# Redesigning a minibinder for a SPOR domain

The target is a SPOR domain-containing protein from Aurantimonadaceae.

Target sequence: MTRMLALAAAFAAIVTTGATPAQASGCGWYALGGAFQSRNAAYNQAGDLDASVYDLDDSDSPNAGKGFYVVALGPVRRSQANEYRREFRRNGVRSAYVKRMCFYGPRL

Starting minibinder: QSSSSSSSAESKEKFEKVLKKYQPSIEEMEEEAVKKGNEKVARFASLLEAFLFHIKMATDPDSDDNFDFDALMEEFEAAHEKMLSQ

Predicted structure:
């Protein structure tokens, strides 16, 4: 018996590829260089740090749902994230920190 | 190799005092700003909320617990002064 129903289920999973865990491949350690409610502020900081902007509402953070954008580099191993944190500190964001996260949305 | 752990402990204590001072009043400040249309109070409440949010992010269980509280306080104070100059 071929698994025609299983293929249909796999096809349904393909239909949900827009929500597939391709964004879940963004799980790991991040260096964070700030959190902003203004997208413009987040982009300015990301430019200063040569980093990326992420929508925290599209993440596994317990702080999601509050309309924040974060400036971050990752996902990487923990030691690499701490090296990025040191770079953020040298570039003027001395409050930078390291956190394990998953981002589900695209890099903005 | 520099040792900065003792400075970090003092920073956390100062920060916890700031948190106790402001966190209970943020909701009150936001309510007052909405009622009176006071843009300066509204902007300060937003800045304070972002500052407290940073702390929550940096101290969550999944965090590495290595952020610099004194630096965060300095960044908050600088942002507040910049806001007042506008």

Nothing here is measured: every structure is computed, and the effect of each substitution is inferred from the predicted interface.

## Step 1

Problem: Would A58S, N66D and E75D strengthen the binder's predicted grip on the target?

Solution: No, they weaken it, and the starting design remains the incumbent. In that design, A58 rests against the target's Y97, N66 hydrogen-bonds to its N82 and R85, and E75 to its R94 and S95. The shorter aspartate at 75 may fall short of those partners, but the variant has no reliable pose to check.

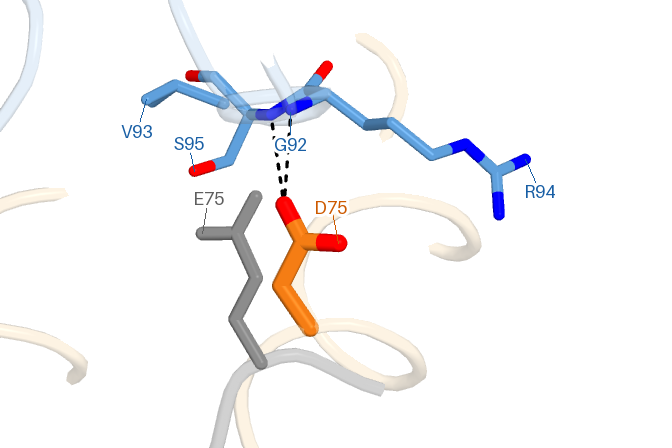
E75D near the target's R94 and S95, with the old side chain in gray, the new one in orange and target residues in blue. The close-ups each come from a single predicted structure, whose polar contacts are dashed; the text follows the consensus of the predictions, so the two can differ.

## Step 2

Problem: What do F53L, F67K and L72R do to the predicted strength of the complex?

Solution: They weaken it, so the incumbent stays. F53 lies against the target's A35, L56, N63, K66 and F68, while F67 and L72 sit by its S95. The new placement is uncertain, though swapping two hydrophobic side chains for positive ones could be costly near the target's many basic residues.

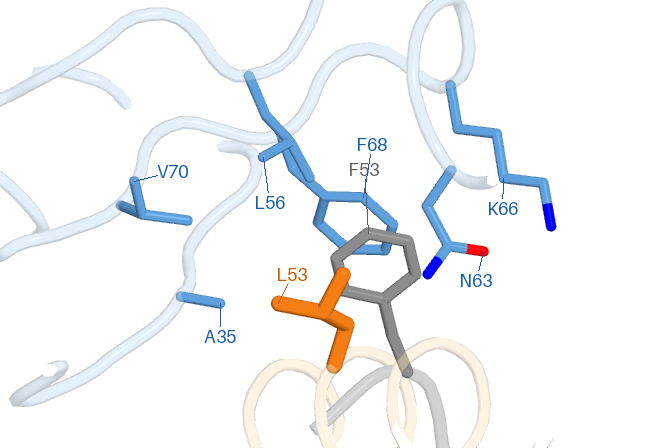
F53L among the target's A35, L56, N63, K66 and F68.

## Step 3

Problem: After F53L and H54F, does predicted binding go down?

Solution: No, it rises sharply, and this variant becomes the incumbent. H54, on the binder's second helix, touched the target's S95 and Y97. F54 gives up a hydrogen bond to S95 but also spreads over the target's L32, G33, G34 and A35, and forms a backbone hydrogen bond with Y97. Glycines leave a strand's surface open, which plausibly suits a flat, nonpolar ring.

L53 touches less than F53 did, keeping the target's N63 and F68. The binder's S46 and A50 gain contacts, while its D60 loses a salt bridge to the target's K99. F54 looks like the main contributor, but neither substitution is tested alone.

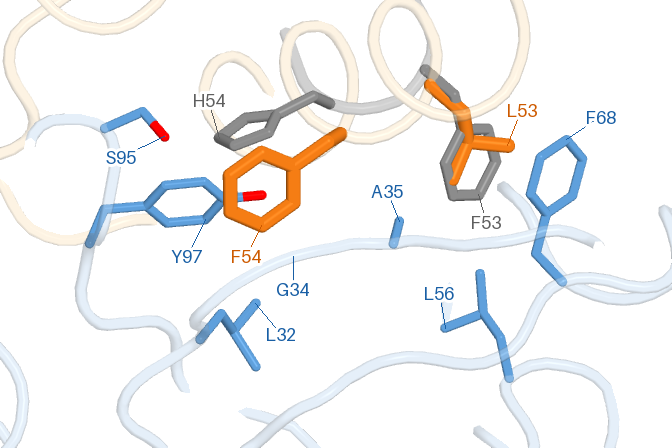
H54F and F53L with the target's L32, G34, A35, F68 and Y97.

## Step 4

Problem: Would A58L, F67L and L72E tighten the modelled hold on the target?

Solution: No, they loosen it greatly, and all are dropped. In the incumbent, all three positions press against the target's Y97. Crowding at 58, a lost ring at 67 or a charge at 72 could each spoil that cluster, but no dependable pose emerges to tell them apart.

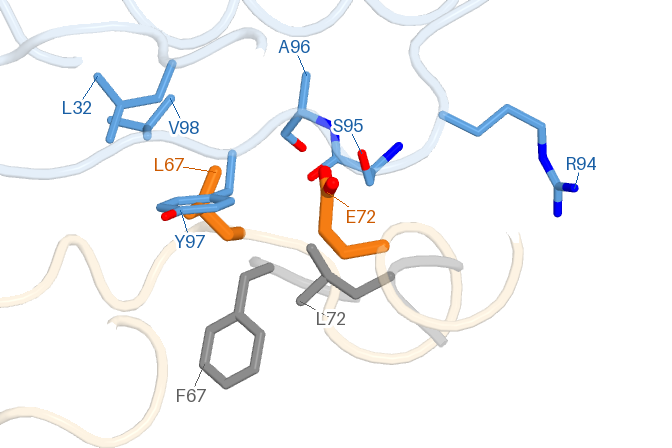
L72E and F67L laid onto the earlier design's pose, near the target's S95 and Y97.

## Step 5

Problem: What effect do E30K and S63T have on computed binding strength?

Solution: Nothing notable, so the incumbent stands. Position 30, on the binder's first helix, makes no lasting target contact with either residue. In the binder's loop, T63 trades serine's hydrogen bond to the target's K99 for packing against its Y97. Small gains and losses elsewhere may cancel out.

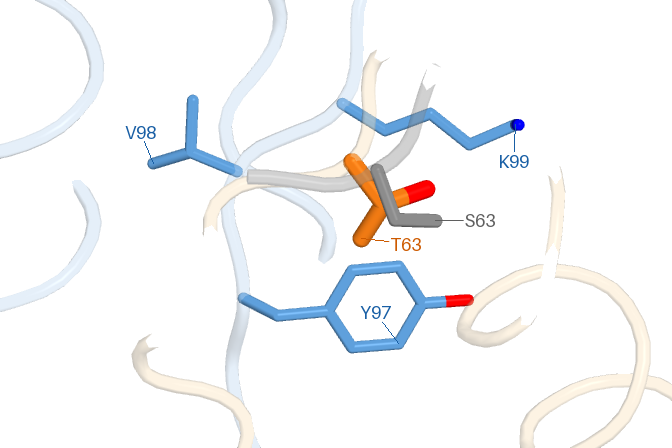
S63T beside the target's Y97, V98 and K99.

## Step 6

Problem: Does predicted binding drop with A50Y, M57W, D60Q and D62M?

Solution: Yes, steeply, and none is kept. The incumbent's A50 sits against the target's F36 and F68, its M57 against L56, V70 and M101, and its D60 hydrogen-bonds to N63. D62 has no stable partner. The variant cannot be placed with confidence, but large rings at 50 and 57 may overfill spaces that suit a methyl group and a flexible chain.

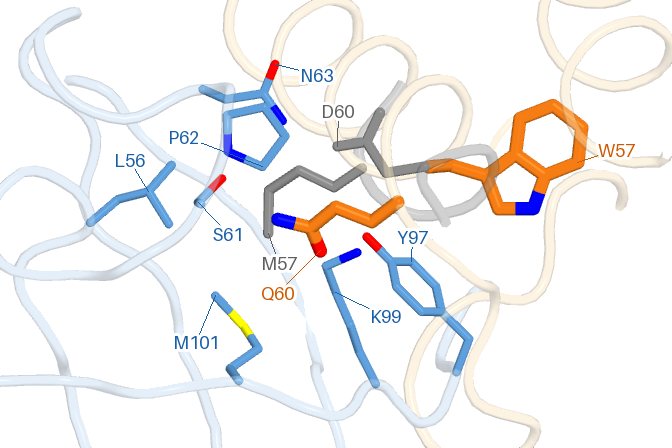
M57W and D60Q laid onto the earlier design's pose, near the target's L56, N63, K99 and M101.

## Step 7

Problem: Would E49D, A50S, L53I and D62F give a stronger predicted grip?

Solution: No, a much weaker one, leaving the incumbent in place. S50 only grazes the target's F36 and F68, where alanine packed. I53 keeps leucine's partners, D49 settles against the target's F68, and F62 brushes its R100. The binder's D60 regains its salt bridge, but its K56 comes close to the target's K66. Repulsion between those lysines may contribute, though the contacts do not fully explain so large a loss.

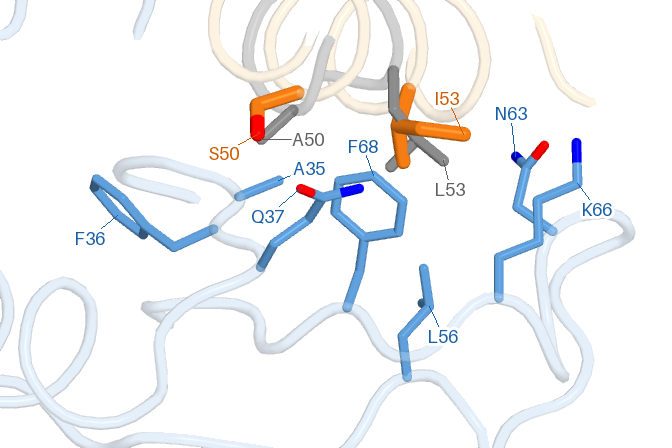
L53I and A50S near the target's F36, N63, K66 and F68.

## Step 8

Problem: How do A50V, F54L and D68W change the strength of the modelled complex?

Solution: They weaken it severely and are discarded. No trustworthy pose results, so any explanation is tentative. Leucine probably cannot cover the target's L32 to A35 stretch as F54 does, and branched valine may crowd its F36 and F68. The binder's D68 has no steady contact to lose.

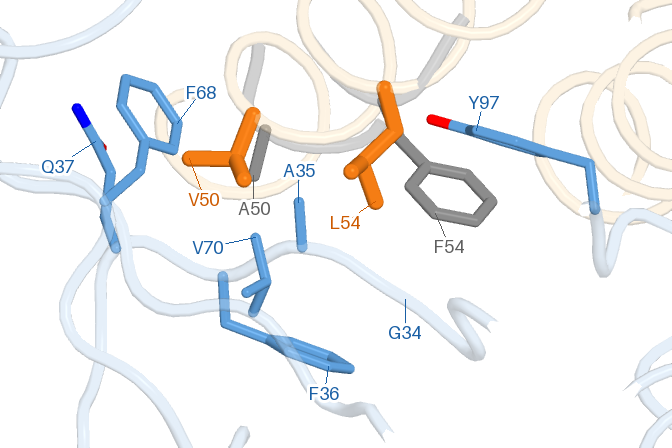
F54L and A50V laid onto the earlier design's pose, near the target's G34, A35, F36, F68 and Y97.

## Step 9

Problem: With E49Q, A50G and D60E, is binding expected to fall?

Solution: No, it climbs a long way, giving a new incumbent. E60, one carbon longer than aspartate, keeps the hydrogen bond to the target's N63 and also forms a salt bridge with its K99. Q49 packs against the target's Q37, which E49 only skimmed.

G50 makes less contact than alanine, yet the binder's L47 now reaches the target's F36, perhaps because the helix can settle closer. The binder's M57 also packs against the target's K99, and its D62 pairs backbone to backbone with R100. The credit belongs to the three substitutions as a group.

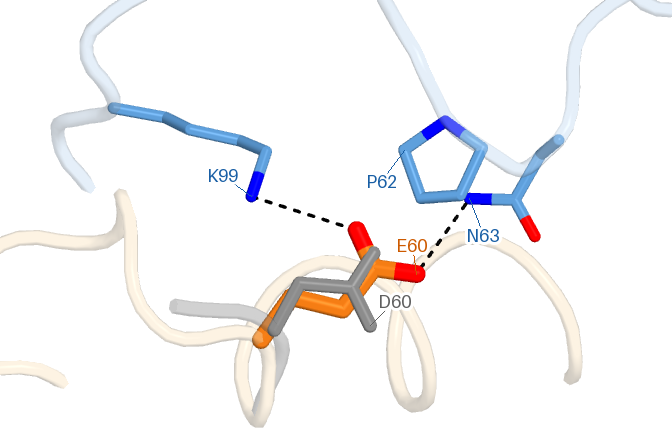
D60E with the target's P62, N63 and K99.

## Step 10

Problem: Would K56Q, E60K and L72I improve the computed grip?

Solution: No, they weaken it, and the incumbent holds. K60 merely rests on the target's P62, losing glutamate's links to N63 and K99, as might be expected when a lysine replaces another lysine's acidic partner. Q56 also loses a hydrogen bond to the target's N63, and I72 keeps contact with its S95 but not Y97.

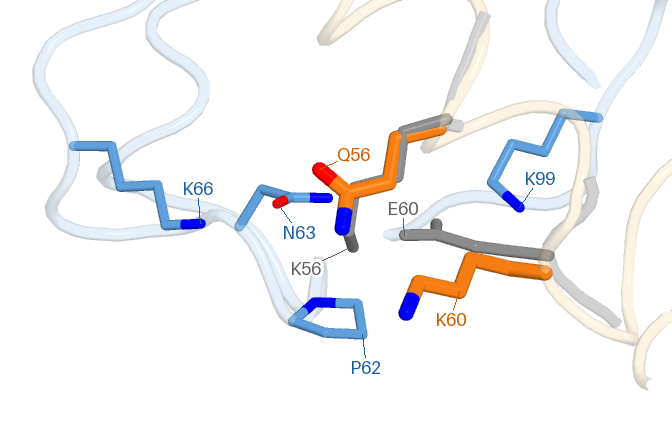
E60K and K56Q near the target's P62, N63, K66 and K99.

## Step 11

Problem: What does S63T alone do to the predicted strength of the complex?

Solution: It strengthens it and is carried forward. Threonine keeps serine's hydrogen bond to the target's K99 and adds packing against Y97, presumably through its extra methyl group. In step 5, alongside E30K and on an earlier incumbent, it made the packing contact without the hydrogen bond. Its value seems to depend on the surrounding sequence.

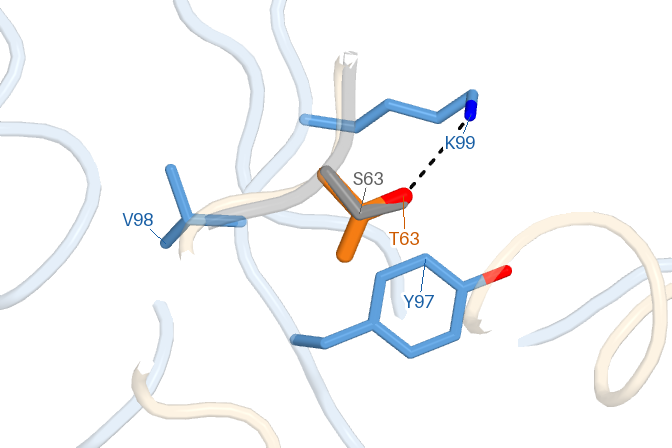
S63T with the target's Y97, V98 and K99.

## Step 12

Problem: Does modelled binding decline after F54H, A58T, N66D and L72R?

Solution: Yes, heavily, so the incumbent is unchanged. H54 hydrogen-bonds to the target's S95 again but abandons its L32 to A35 surface. T58 loses alanine's backbone hydrogen bond to the target's Y97, and R72 leaves Y97 while bonding to the S95 backbone. D66 swaps a hydrogen bond with the target's N82 for a salt bridge with R85. The new polar contacts apparently cannot repay the lost packing, which fits step 3.

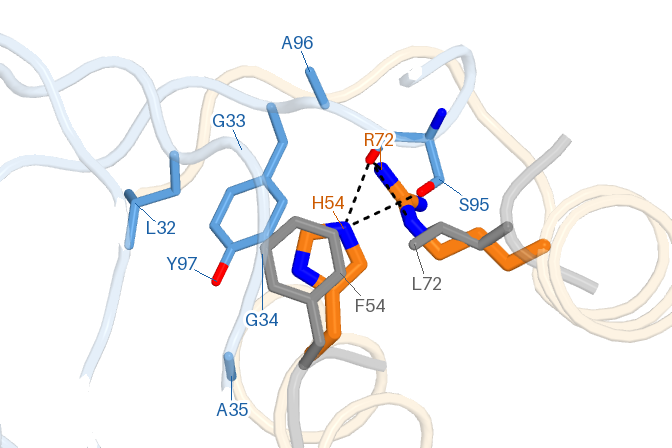
F54H and L72R near the target's L32 to A35, S95 and Y97.

## Step 13

Problem: Would G50W, F54M, E60W and A71E firm up the predicted hold?

Solution: No, they weaken it drastically and are rejected. The binding mode becomes uncertain. Tryptophan probably needs more room than position 50 offers, and at 60 it cannot form a salt bridge with the target's K99. Methionine removes the flat ring at 54, while glutamate replaces an alanine nestled against the target's R94.

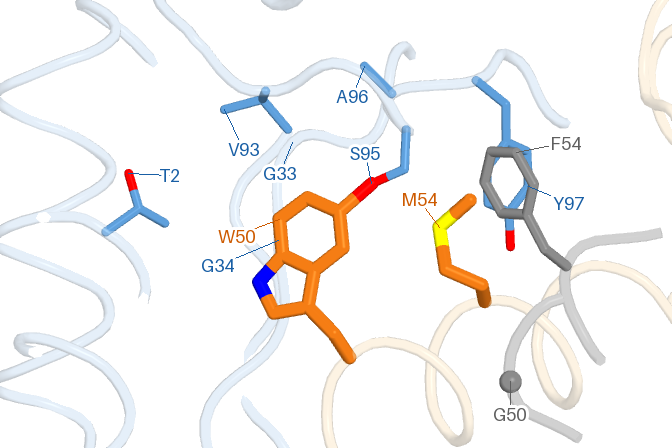
F54M and G50W with the target's G33, G34, S95 and Y97.

## Step 14

Problem: What do A58K, D62L, F67Y and L72R mean for computed binding strength?

Solution: They reduce it greatly, and the incumbent remains. As in step 4, positions 58, 67 and 72 all change around the target's Y97, and no convincing pose is found. Two new positive charges may disrupt that cluster. D62 binds the target's R100 through its backbone, so the effect of leucine there is harder to judge.

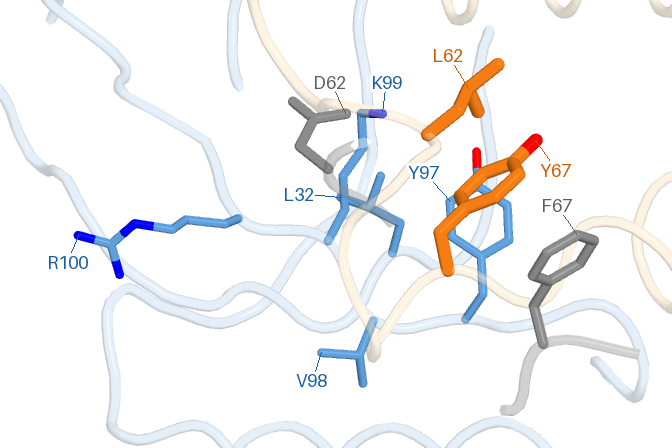
D62L and F67Y laid onto the earlier design's pose, near the target's Y97, K99 and R100.

## Step 15

Problem: Do S7T, L19K, D65P and H80Y lower predicted binding?

Solution: No, they raise it, and all four join the incumbent. Binder positions 7, 19 and 80 make no steady target contact before or after, and P65 only just reaches the target's R78. Nearby, however, the binder's N66 gains a backbone hydrogen bond to the target's R85, and its D68 a salt bridge with R89. Proline may stiffen the loop in a useful shape, though its contribution is not isolated.

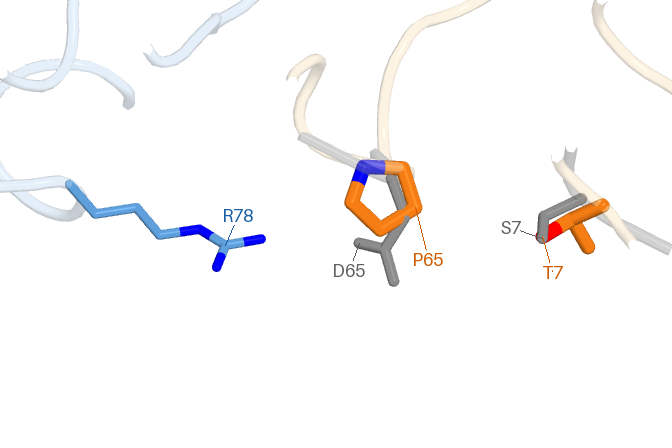
D65P and S7T, with the target's R78 drawn.

## Step 16

Problem: Would L53I and D68H strengthen the expected grip?

Solution: No, they weaken it, and neither is kept. I53 touches the target's F68 but no longer its N63. H68 loses aspartate's salt bridge to the target's R89, and the binder's N66 lets go of R85. The loop contacts gained in step 15 thus disappear, although either substitution could be behind the decline.

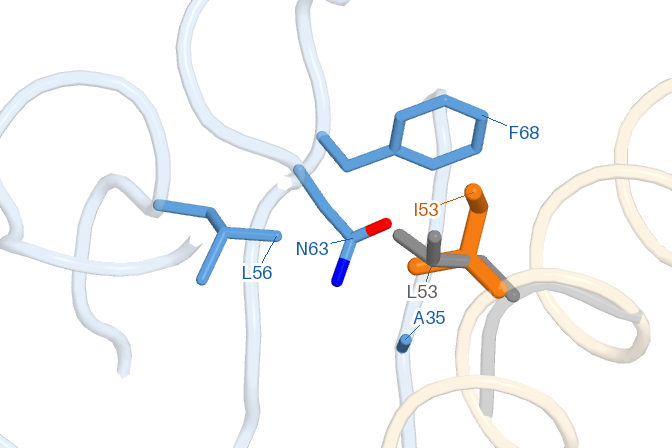
L53I near the target's A35, L56, N63 and F68.

## The final design

The best design comes from step 15, with a confidently modelled interface and far better predicted binding than the start. It carries S7T, L19K, E49Q, A50G, F53L, H54F, D60E, S63T, D65P and H80Y.

Final sequence: QSSSSSTSAESKEKFEKVKKKYQPSIEEMEEEAVKKGNEKVARFASLLQGFLLFIKMATEPDTDPNFDFDALMEEFEAAYEKMLSQ

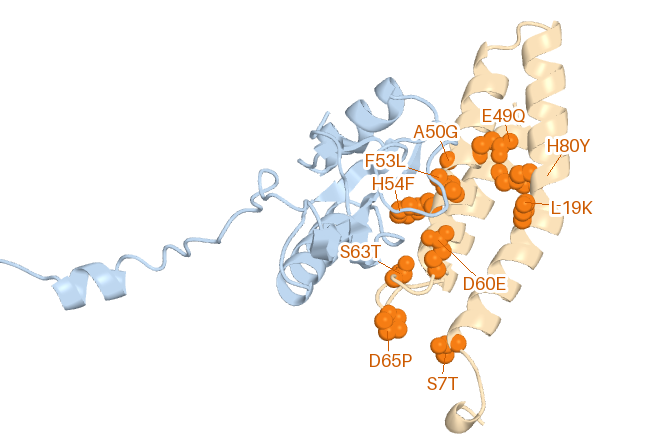
The whole final complex, with the target in pale blue, the binder in pale orange and side chains that differ from the start as orange spheres.

## What this target wants

The predictions favor a nonpolar center on the binder's second helix: phenylalanine at 54 over the target's L32 to A35, leucine at 53 against its F68, and flexible methionine at 57 against its L56, V70 and M101. Position 50 does best as tiny glycine. The binder's A58, T63, F67 and L72 surround the target's Y97, with T63 also hydrogen-bonding to K99.

Around this center, they favor acids facing the target's basic residues: E60 with K99, D64 with R78, D68 with R89, and E74 with R94. The binder's D62 and D64 pair with the backbone of the target's R100 and V98, possibly helped by proline at 65, while its E75 hydrogen-bonds to the target's R94 and S95.

They disfavor bulk at binder positions 50 and 58, losing phenylalanine at 54 or 67, isoleucine at 53, a non-acidic residue at 60, and charge at 72. These warnings come from substitutions made in groups, so they are firmer for the combinations than for any single position.